# Mutating a nanobody against a Listeria XRE family regulator

The target was an XRE family transcriptional regulator from Listeria, and the sequence used may represent just one domain of it. The binding site covered two helical stretches, the loops beside them and the N-terminus.

Target sequence: MYVDINGLKKKISEKNKSINNVADYLGIDRSTFYRKLQNGGLTFTIREVHKIVDGIPLSKKEATEIFLCKKSLKCDKQKLVKN

Starting nanobody (VHH): QVQLQESGGGLVQPGGSLRLSCAASGSISSISLVGWYRQAPGKQREPVAISLGGGLNLYAEPVKGRFTISRDNAQNKVYLQMNSLKPEDTAVYYCWLATGTIADSSWGQGTQVTVSS

Here is the predicted structure of the unmutated complex.
Amino acid sequence: MYVDINGLKKKISEKNKSINNVADYLGIDRSTFYRKLQNGGLTFTIREVHKIVDGIPLSKKEATEIFLCKKSLKCDKQKLVKN
Amino acid sequence: QVQLQESGGGLVQPGGSLRLSCAASGSISSISLVGWYRQAPGKQREPVAISLGGGLNLYAEPVKGRFTISRDNAQNKVYLQMNSLKPEDTAVYYCWLATGTIADSSWGQGTQVTVSS
């Protein structure tokens, strides 16, 4: 499973939230959240994934775009618009 | 570590249906992420469907409306109902489970699905 980190960051901003707001919601400090983003999101706990989907919030379409990302394709918002 | 065993693959005609099953050797919690990936010859493994639990199921665009993921947590099983199969659905299908972090996940050995006349 690959996470579209750039798409996630963009949705956080589009929902008028900051990295700090989301880190607080997840119950982790900002530096820990930033490291998880830099690691491609693979160190998110399953509980953190649930909180991200519910707390930002992400629609079903947005969650699909972020969490069903292919490694060989750059996870890119333009593909999401076409469907 | 949880071991995963897929079954239900085979040869089917275009327009046909198959149901894949995945048996897990350990418990699948209600919050576990479970899913199906596939790999066609000469291509990279790609996500097909992921169940986040709580009734939230995510599908790749090529399979949306045709495939349905489901789970039976009591029996430690995951299913993929595949309808209206097309030749481009031909691949090895892999069961996937994550229980701790996304990186801490398990894969099955795969089951072949071939859609051909």

All structures and outcomes here were computed rather than measured, so every effect on binding is a prediction. Residues are numbered sequentially along each chain, not by an antibody scheme.

In the starting model, the nanobody's CDR3 formed backbone hydrogen bonds with target Leu42, Phe44 and Ile46. CDR1 and CDR2 met the helices, and framework Glu46 made a salt bridge with target Lys70. Each design was built on and compared with the best one so far, called the template. Mutations always refer to the nanobody.

## L58Y+Y59A+W96I

This combination was predicted to weaken binding. In CDR2, Leu58 had rested against target Ala63 and Leu68, whereas Tyr58 reached Lys60, Ala63 and Thr64 and gave up Leu68. Position 59 stayed peripheral. In CDR3, replacing Trp96 with the smaller isoleucine nearly removed its contact with target Met1.

The nanobody also lost Ile31's backbone hydrogen bond to target His50 and Leu56's contact with target Lys60. Poorer hydrophobic packing was a plausible cause, though no single mutation could be blamed.

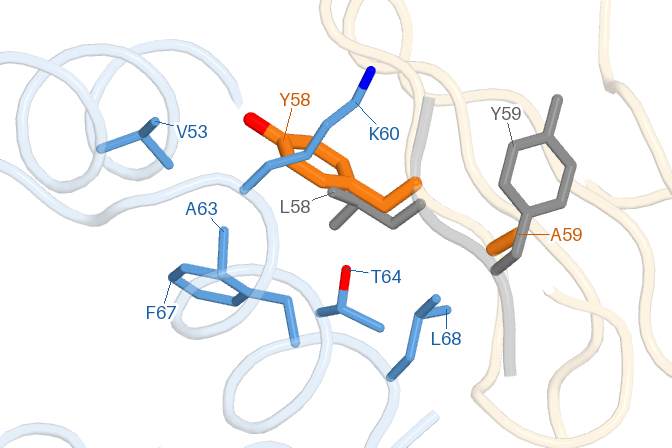
L58Y and Y59A near target Lys60, Ala63, Thr64 and Leu68, with old side chains in gray, new ones in orange and target residues in blue. Only one of the repeated predictions is pictured each time, with dashes for its possible hydrogen bonds; the discussion ignores those that don't recur across predictions.

## L33Y+L52P+T101V

The predicted effect was strongly negative, and the complex could not be modelled reliably. In the template, CDR1 Leu33 touched target Met1 and Ile46, the backbone of CDR2 Leu52 hydrogen-bonded to target His50, and CDR3 Thr101 lay along target Thr43, Phe44 and Thr45. Tyrosine adds bulk, proline constrains the backbone and valine removes a hydroxyl, so any of them could have disturbed the fit.

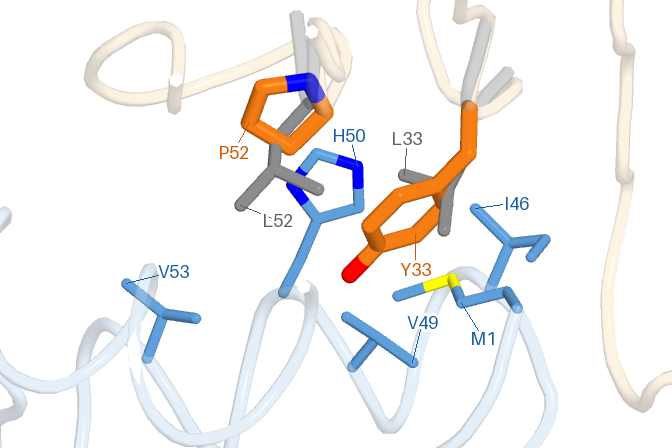
L33Y and L52P laid onto the template's pose, near target Met1, Ile46, His50 and Val53.

## I31M+L56F+I102V

Together, these mutations were predicted to strengthen binding. Met31 in CDR1 kept the packing and backbone hydrogen bond with target His50 and added Arg47. In CDR2, Leu56 had touched only target Lys60, while Phe56 also covered Val53 and Ala63, a patch well suited to a flat, nonpolar ring. Nearby, nanobody Leu52 gained target Val53, and nanobody Leu58 gained Lys60.

In CDR3, the shorter Val102 still contacted target Met1 and Leu42 and hydrogen-bonded to Phe44, but lost Val49 and the backbone bond to Leu42. Broader coverage of the helices may have explained the net gain. This design became the template.

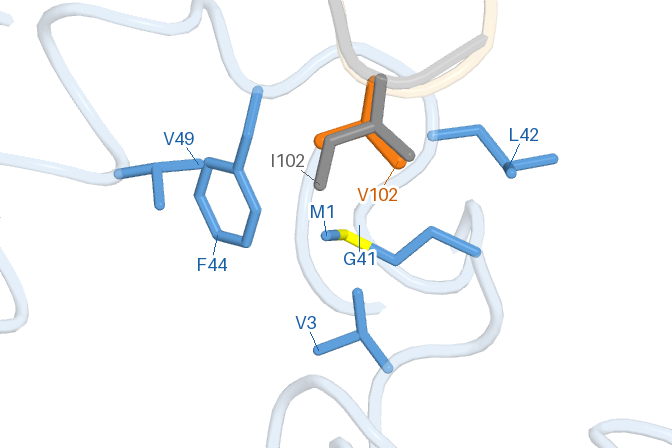
I102V beside target Met1, Leu42, Phe44 and Val49.

## S32F+L52F+Y59M

Binding was predicted to strengthen with this set. Leu52 had contacted only target Val53, but Phe52 spread across Val49, His50 and Val53, where the valines and the histidine ring offered a good surface for an aromatic group. CDR1 position 32 only grazed target Ile46 before and after, as did CDR2 position 59 with target Thr64 and Leu68. L52F was therefore the likeliest contributor, although it was not tested alone. All three mutations were carried forward.

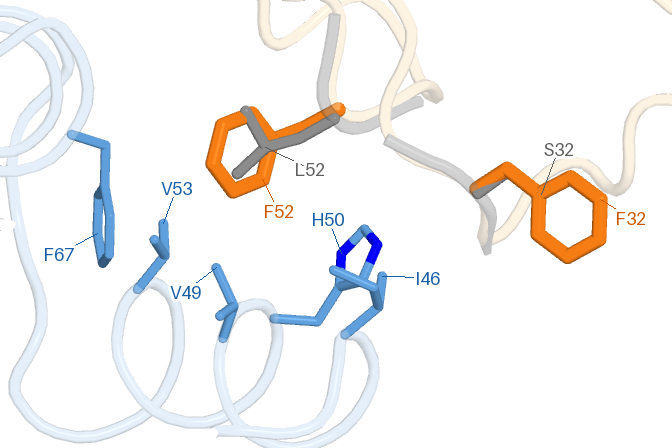
L52F and S32F with target Ile46, Val49, His50 and Val53.

## L33R

This single mutation was predicted to weaken binding sharply, leaving no dependable model of the complex. CDR1 Leu33 had sat against target Ile46 and His50. Arginine probably brought too much length, along with a charge that would be costly to bury against isoleucine.

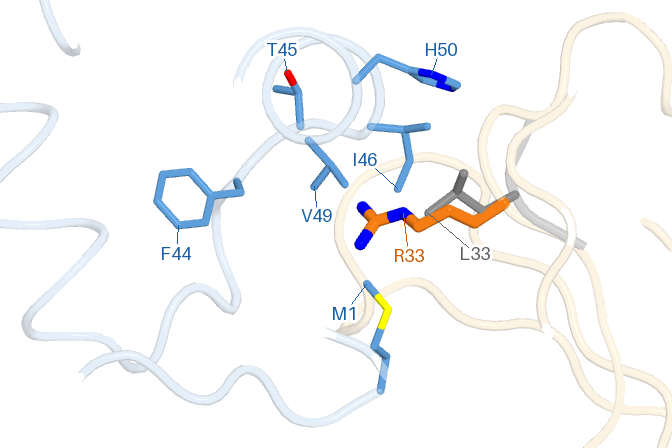
L33R superimposed on the template's pose, near target Met1, Ile46 and His50.

## F56L+T99E+V102I

The predicted effect of this trio was large and negative. Leu56 only brushed target Val53 and Lys60, giving up the ring's broad coverage. Ile102 recovered target Val49 and the backbone bond to Leu42, though it no longer packed against Phe44. CDR3 Glu99, like the threonine before it, hardly reached target Ile46.

Nanobody Leu33 also lost target His50, and nanobody Leu58 lost Lys60. Whatever Ile102 regained did not offset the other changes.

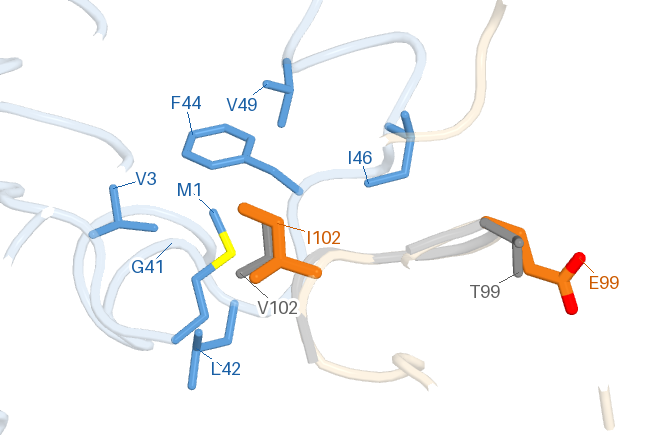
V102I and T99E near target Leu42, Phe44, Ile46 and Val49.

## T99L

On its own, T99L was predicted to weaken binding greatly. Both threonine and leucine made only marginal contact with target Ile46, so direct contacts did not explain the result. Elsewhere, nanobody Leu33 lost target His50, and nanobody Leu58 traded target Lys60 for Thr64. Thr99 may have helped shape CDR3 and thereby position the rest of the nanobody.

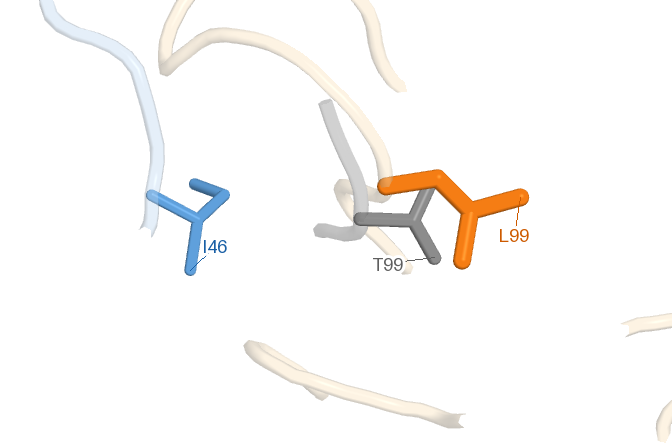
T99L next to target Ile46.

## I50W+L58Y+T99W

This design had a strongly negative predicted effect, and its binding mode was uncertain. In the template's CDR2, Ile50 touched target Leu68, and Leu58 lay against target Lys60, Ala63 and Leu68. Larger rings might have crowded that area, while Trp99 replaced a threonine that had already proved sensitive. Their separate effects remained unknown.

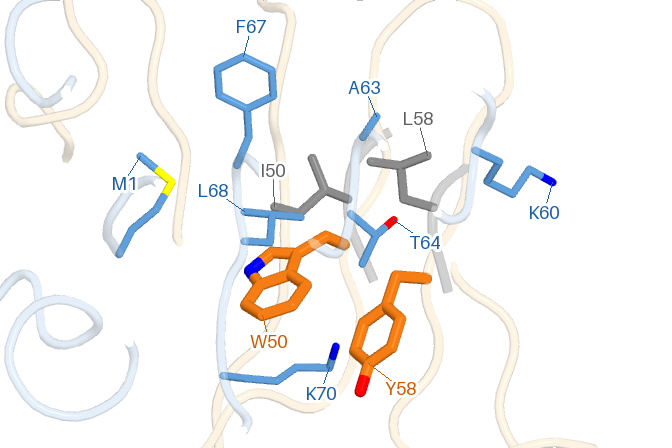
L58Y and I50W near target Lys60, Ala63, Phe67 and Leu68.

## F56Y

Adding just a hydroxyl was predicted to weaken binding substantially. Tyr56 retained target Val53 and Lys60 but lost Ala63. The polar tip may have lacked room or a hydrogen-bonding partner, shifting the ring, although that modest contact change did not fully account for so large a penalty.

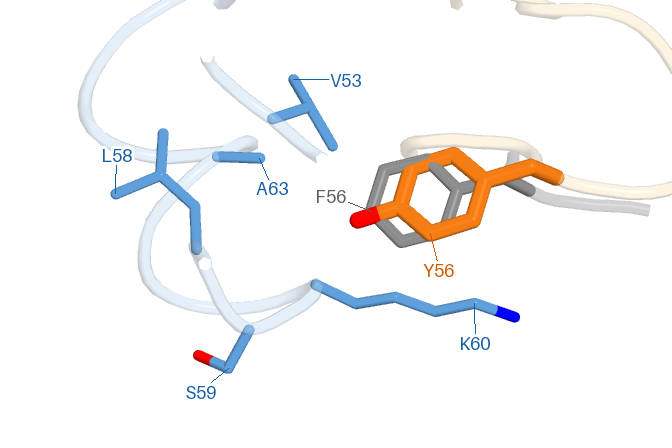
F56Y beside target Val53, Lys60 and Ala63.

## T101D

The predicted effect of T101D was negative. In CDR3, Thr101 had run along target Thr43, Phe44 and Thr45, while Asp101 kept only Thr43. Aspartate lacks threonine's methyl group and prefers to stay hydrated, which probably made it a poorer fit against this loop.

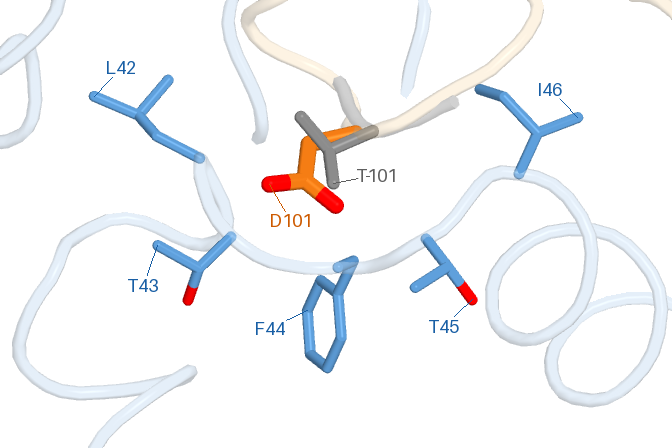
T101D alongside target Thr43, Phe44 and Thr45.

## A98F

A98F was predicted to weaken binding severely, and no trustworthy placement of the nanobody emerged. Ala98 in CDR3 had been in direct contact with target Ile46. Where a methyl group already reached the target, a phenyl ring probably had no room.

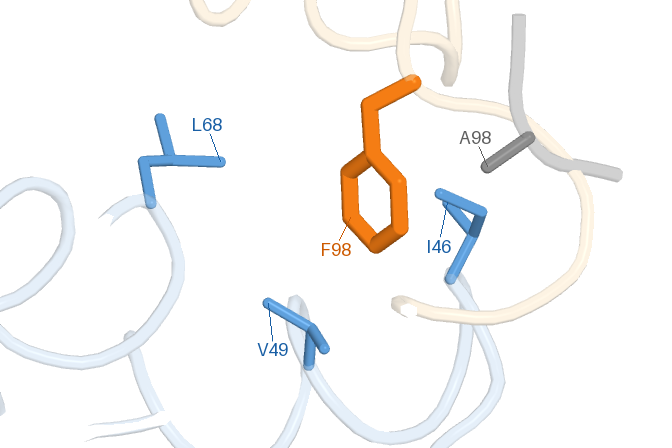
A98F with target Ile46, Val49 and Leu68.

## M31I+F52T+T99W

These mutations had a large negative predicted effect and left the docking unresolved. In the template, Met31 hydrogen-bonded through its backbone to target His50, and Phe52 covered target Val49, His50 and Val53. A small, polar threonine was unlikely to replace that ring. Isoleucine at 31 had been tolerated in the starting design, so F52T and the bulky T99W were the stronger suspects.

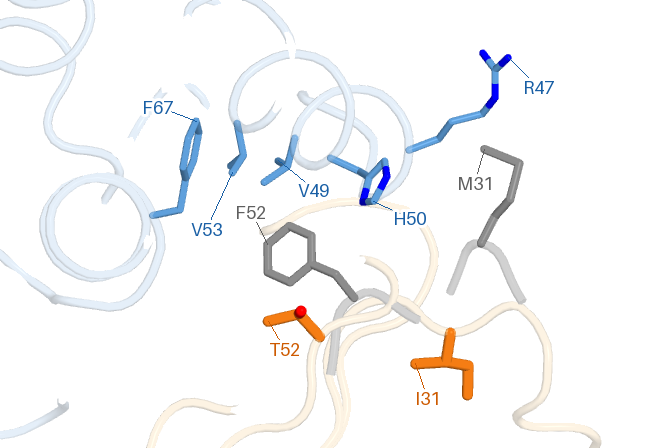
F52T and M31I near target Arg47, Val49, His50 and Val53.

## G55S

This CDR2 mutation was predicted to weaken binding. Gly55 had only skimmed target Lys60, whereas Ser55 formed a backbone hydrogen bond to it, so the contacts did not explain the decline. Glycine can adopt backbone angles that strain other residues, and the loop may have depended on that freedom.

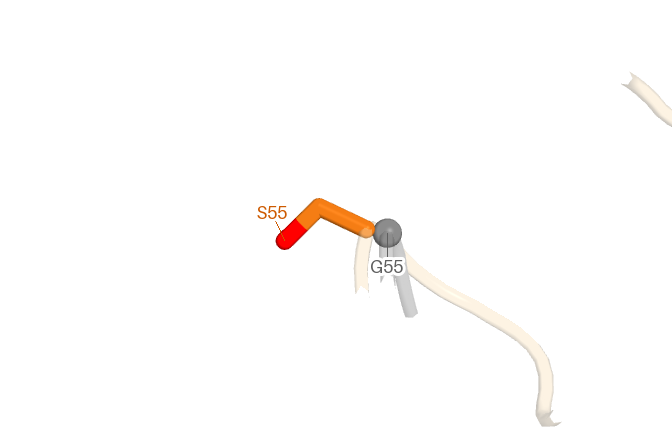
G55S, with no target residue close enough to be drawn.

## F32Y+T101N+V102F

The combined predicted effect was strongly negative. Tyr32 remained at the fringe of target Ile46, and Asn101, like aspartate earlier, kept only target Thr43. Phe102 retained target Met1 and Leu42 and reached Val3, Val49 and Phe67. However, it lost both packing and backbone bonding with Phe44, hydrogen-bonding to Leu42 instead. With positions 101 and 102 both detached from target Phe44, the extra hydrophobic reach may have come at the expense of CDR3's alignment.

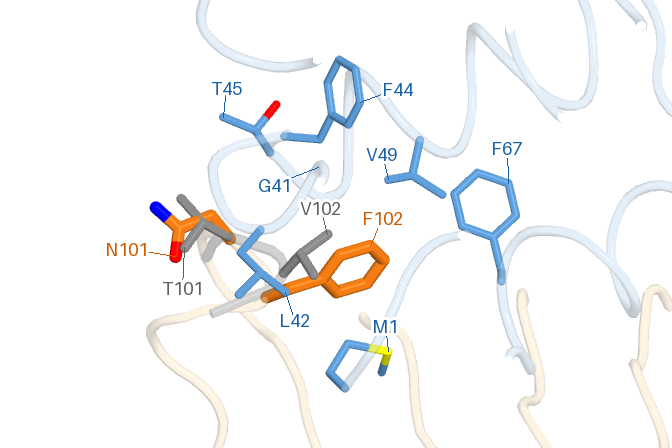
V102F and T101N near target Met1, Leu42, Phe44, Val49 and Phe67.

## F56N

Asparagine at position 56 was predicted to weaken binding by a wide margin. Phe56 had bridged target Val53, Lys60 and Ala63, while Asn56 made no persistent contact. Together with F56Y, this suggested that the patch favored a large side chain without polar groups.

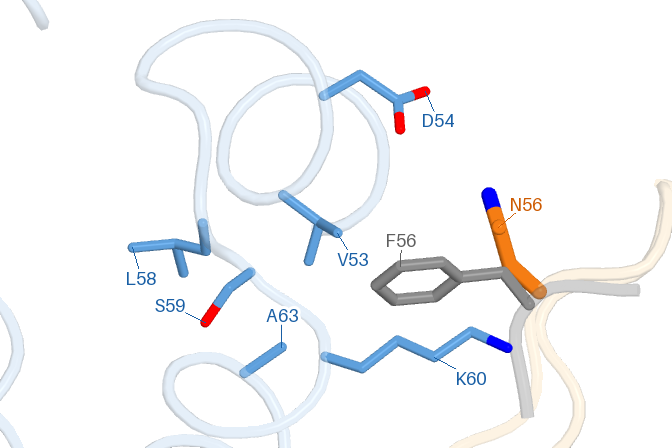
F56N near target Val53, Lys60 and Ala63.

## A98L+T99S+G100A

Changing these consecutive CDR3 residues had a very negative predicted effect, with no reliable bound structure. In the template, Ala98 touched target Ile46, Thr99 lay at its edge, and Gly100 hydrogen-bonded to its backbone. Added bulk at 98 or 100, or a change in loop shape, could have disrupted this close approach.

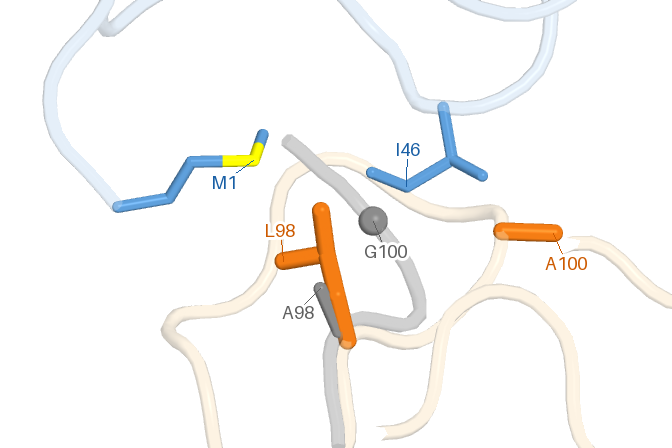
A98L and G100A laid onto the template's pose, beside target Met1 and Ile46.

## F32S

Restoring serine at position 32 was predicted to strengthen binding. Phe32 had scarcely met target Ile46, Ser32 made no lasting contact, and nanobody Thr101 lost target Thr43, so the contacts offered no explanation. Serine may simply have suited CDR1 better. The result suggested that the earlier gain from S32F+L52F+Y59M came from its CDR2 mutations. F32S was kept.

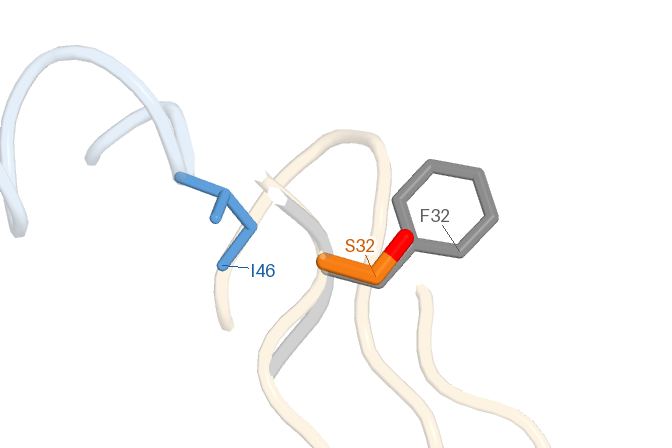
F32S near target Ile46.

## What this target wants from a binder

The best design overall carried I31M+L52F+L56F+Y59M+I102V relative to the start. It was predicted to bind much more strongly, and its interface was modelled with confidence.

Final nanobody: QVQLQESGGGLVQPGGSLRLSCAASGSISSMSLVGWYRQAPGKQREPVAISFGGGFNLMAEPVKGRFTISRDNAQNKVYLQMNSLKPEDTAVYYCWLATGTVADSSWGQGTQVTVSS

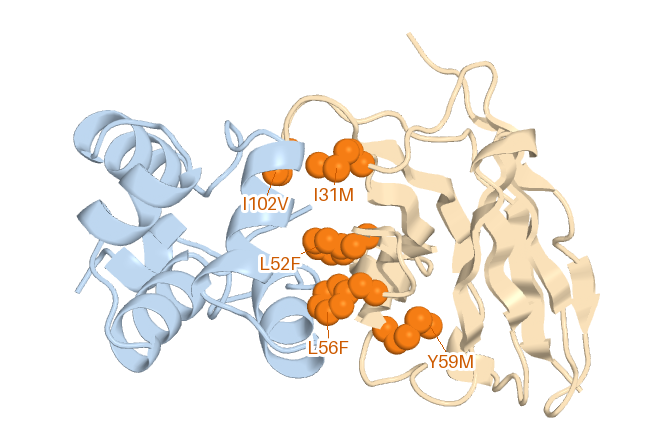
The whole final complex, with the target in pale blue, the nanobody in pale orange and side chains that differ from the start as orange spheres.

The predictions favored nonpolar coverage of the target's helices. Nanobody Phe52 covered target Val49, His50 and Val53, and Phe56 covered Val53, Lys60 and Ala63, with single mutations directly supporting phenylalanine at 56. Around these rings, Met31 met target Arg47 and His50, Leu33 met Ile46 and His50, and Ile50 and Leu58 met Leu68. Trp96 against target Met1 and the salt bridge from framework Glu46 to target Lys70 persisted from the start.

In CDR3, the predictions favored compact residues. Gly100, Val102 and Ala103 paired with the backbones of target Ile46, Phe44 and Leu42, respectively, flanked by Ala98, Thr99 and Thr101. The small Ser32 in CDR1 and Gly55 in CDR2 were also preferred, despite having little or no target contact.

The changes to avoid, by these predictions, were polar groups at 56, arginine at 33, aspartate at 101, bulk at 98 and replacement of Thr99. An added hydrogen bond or wider hydrophobic reach was not enough to make a design better, probably because the fit of the loops mattered too.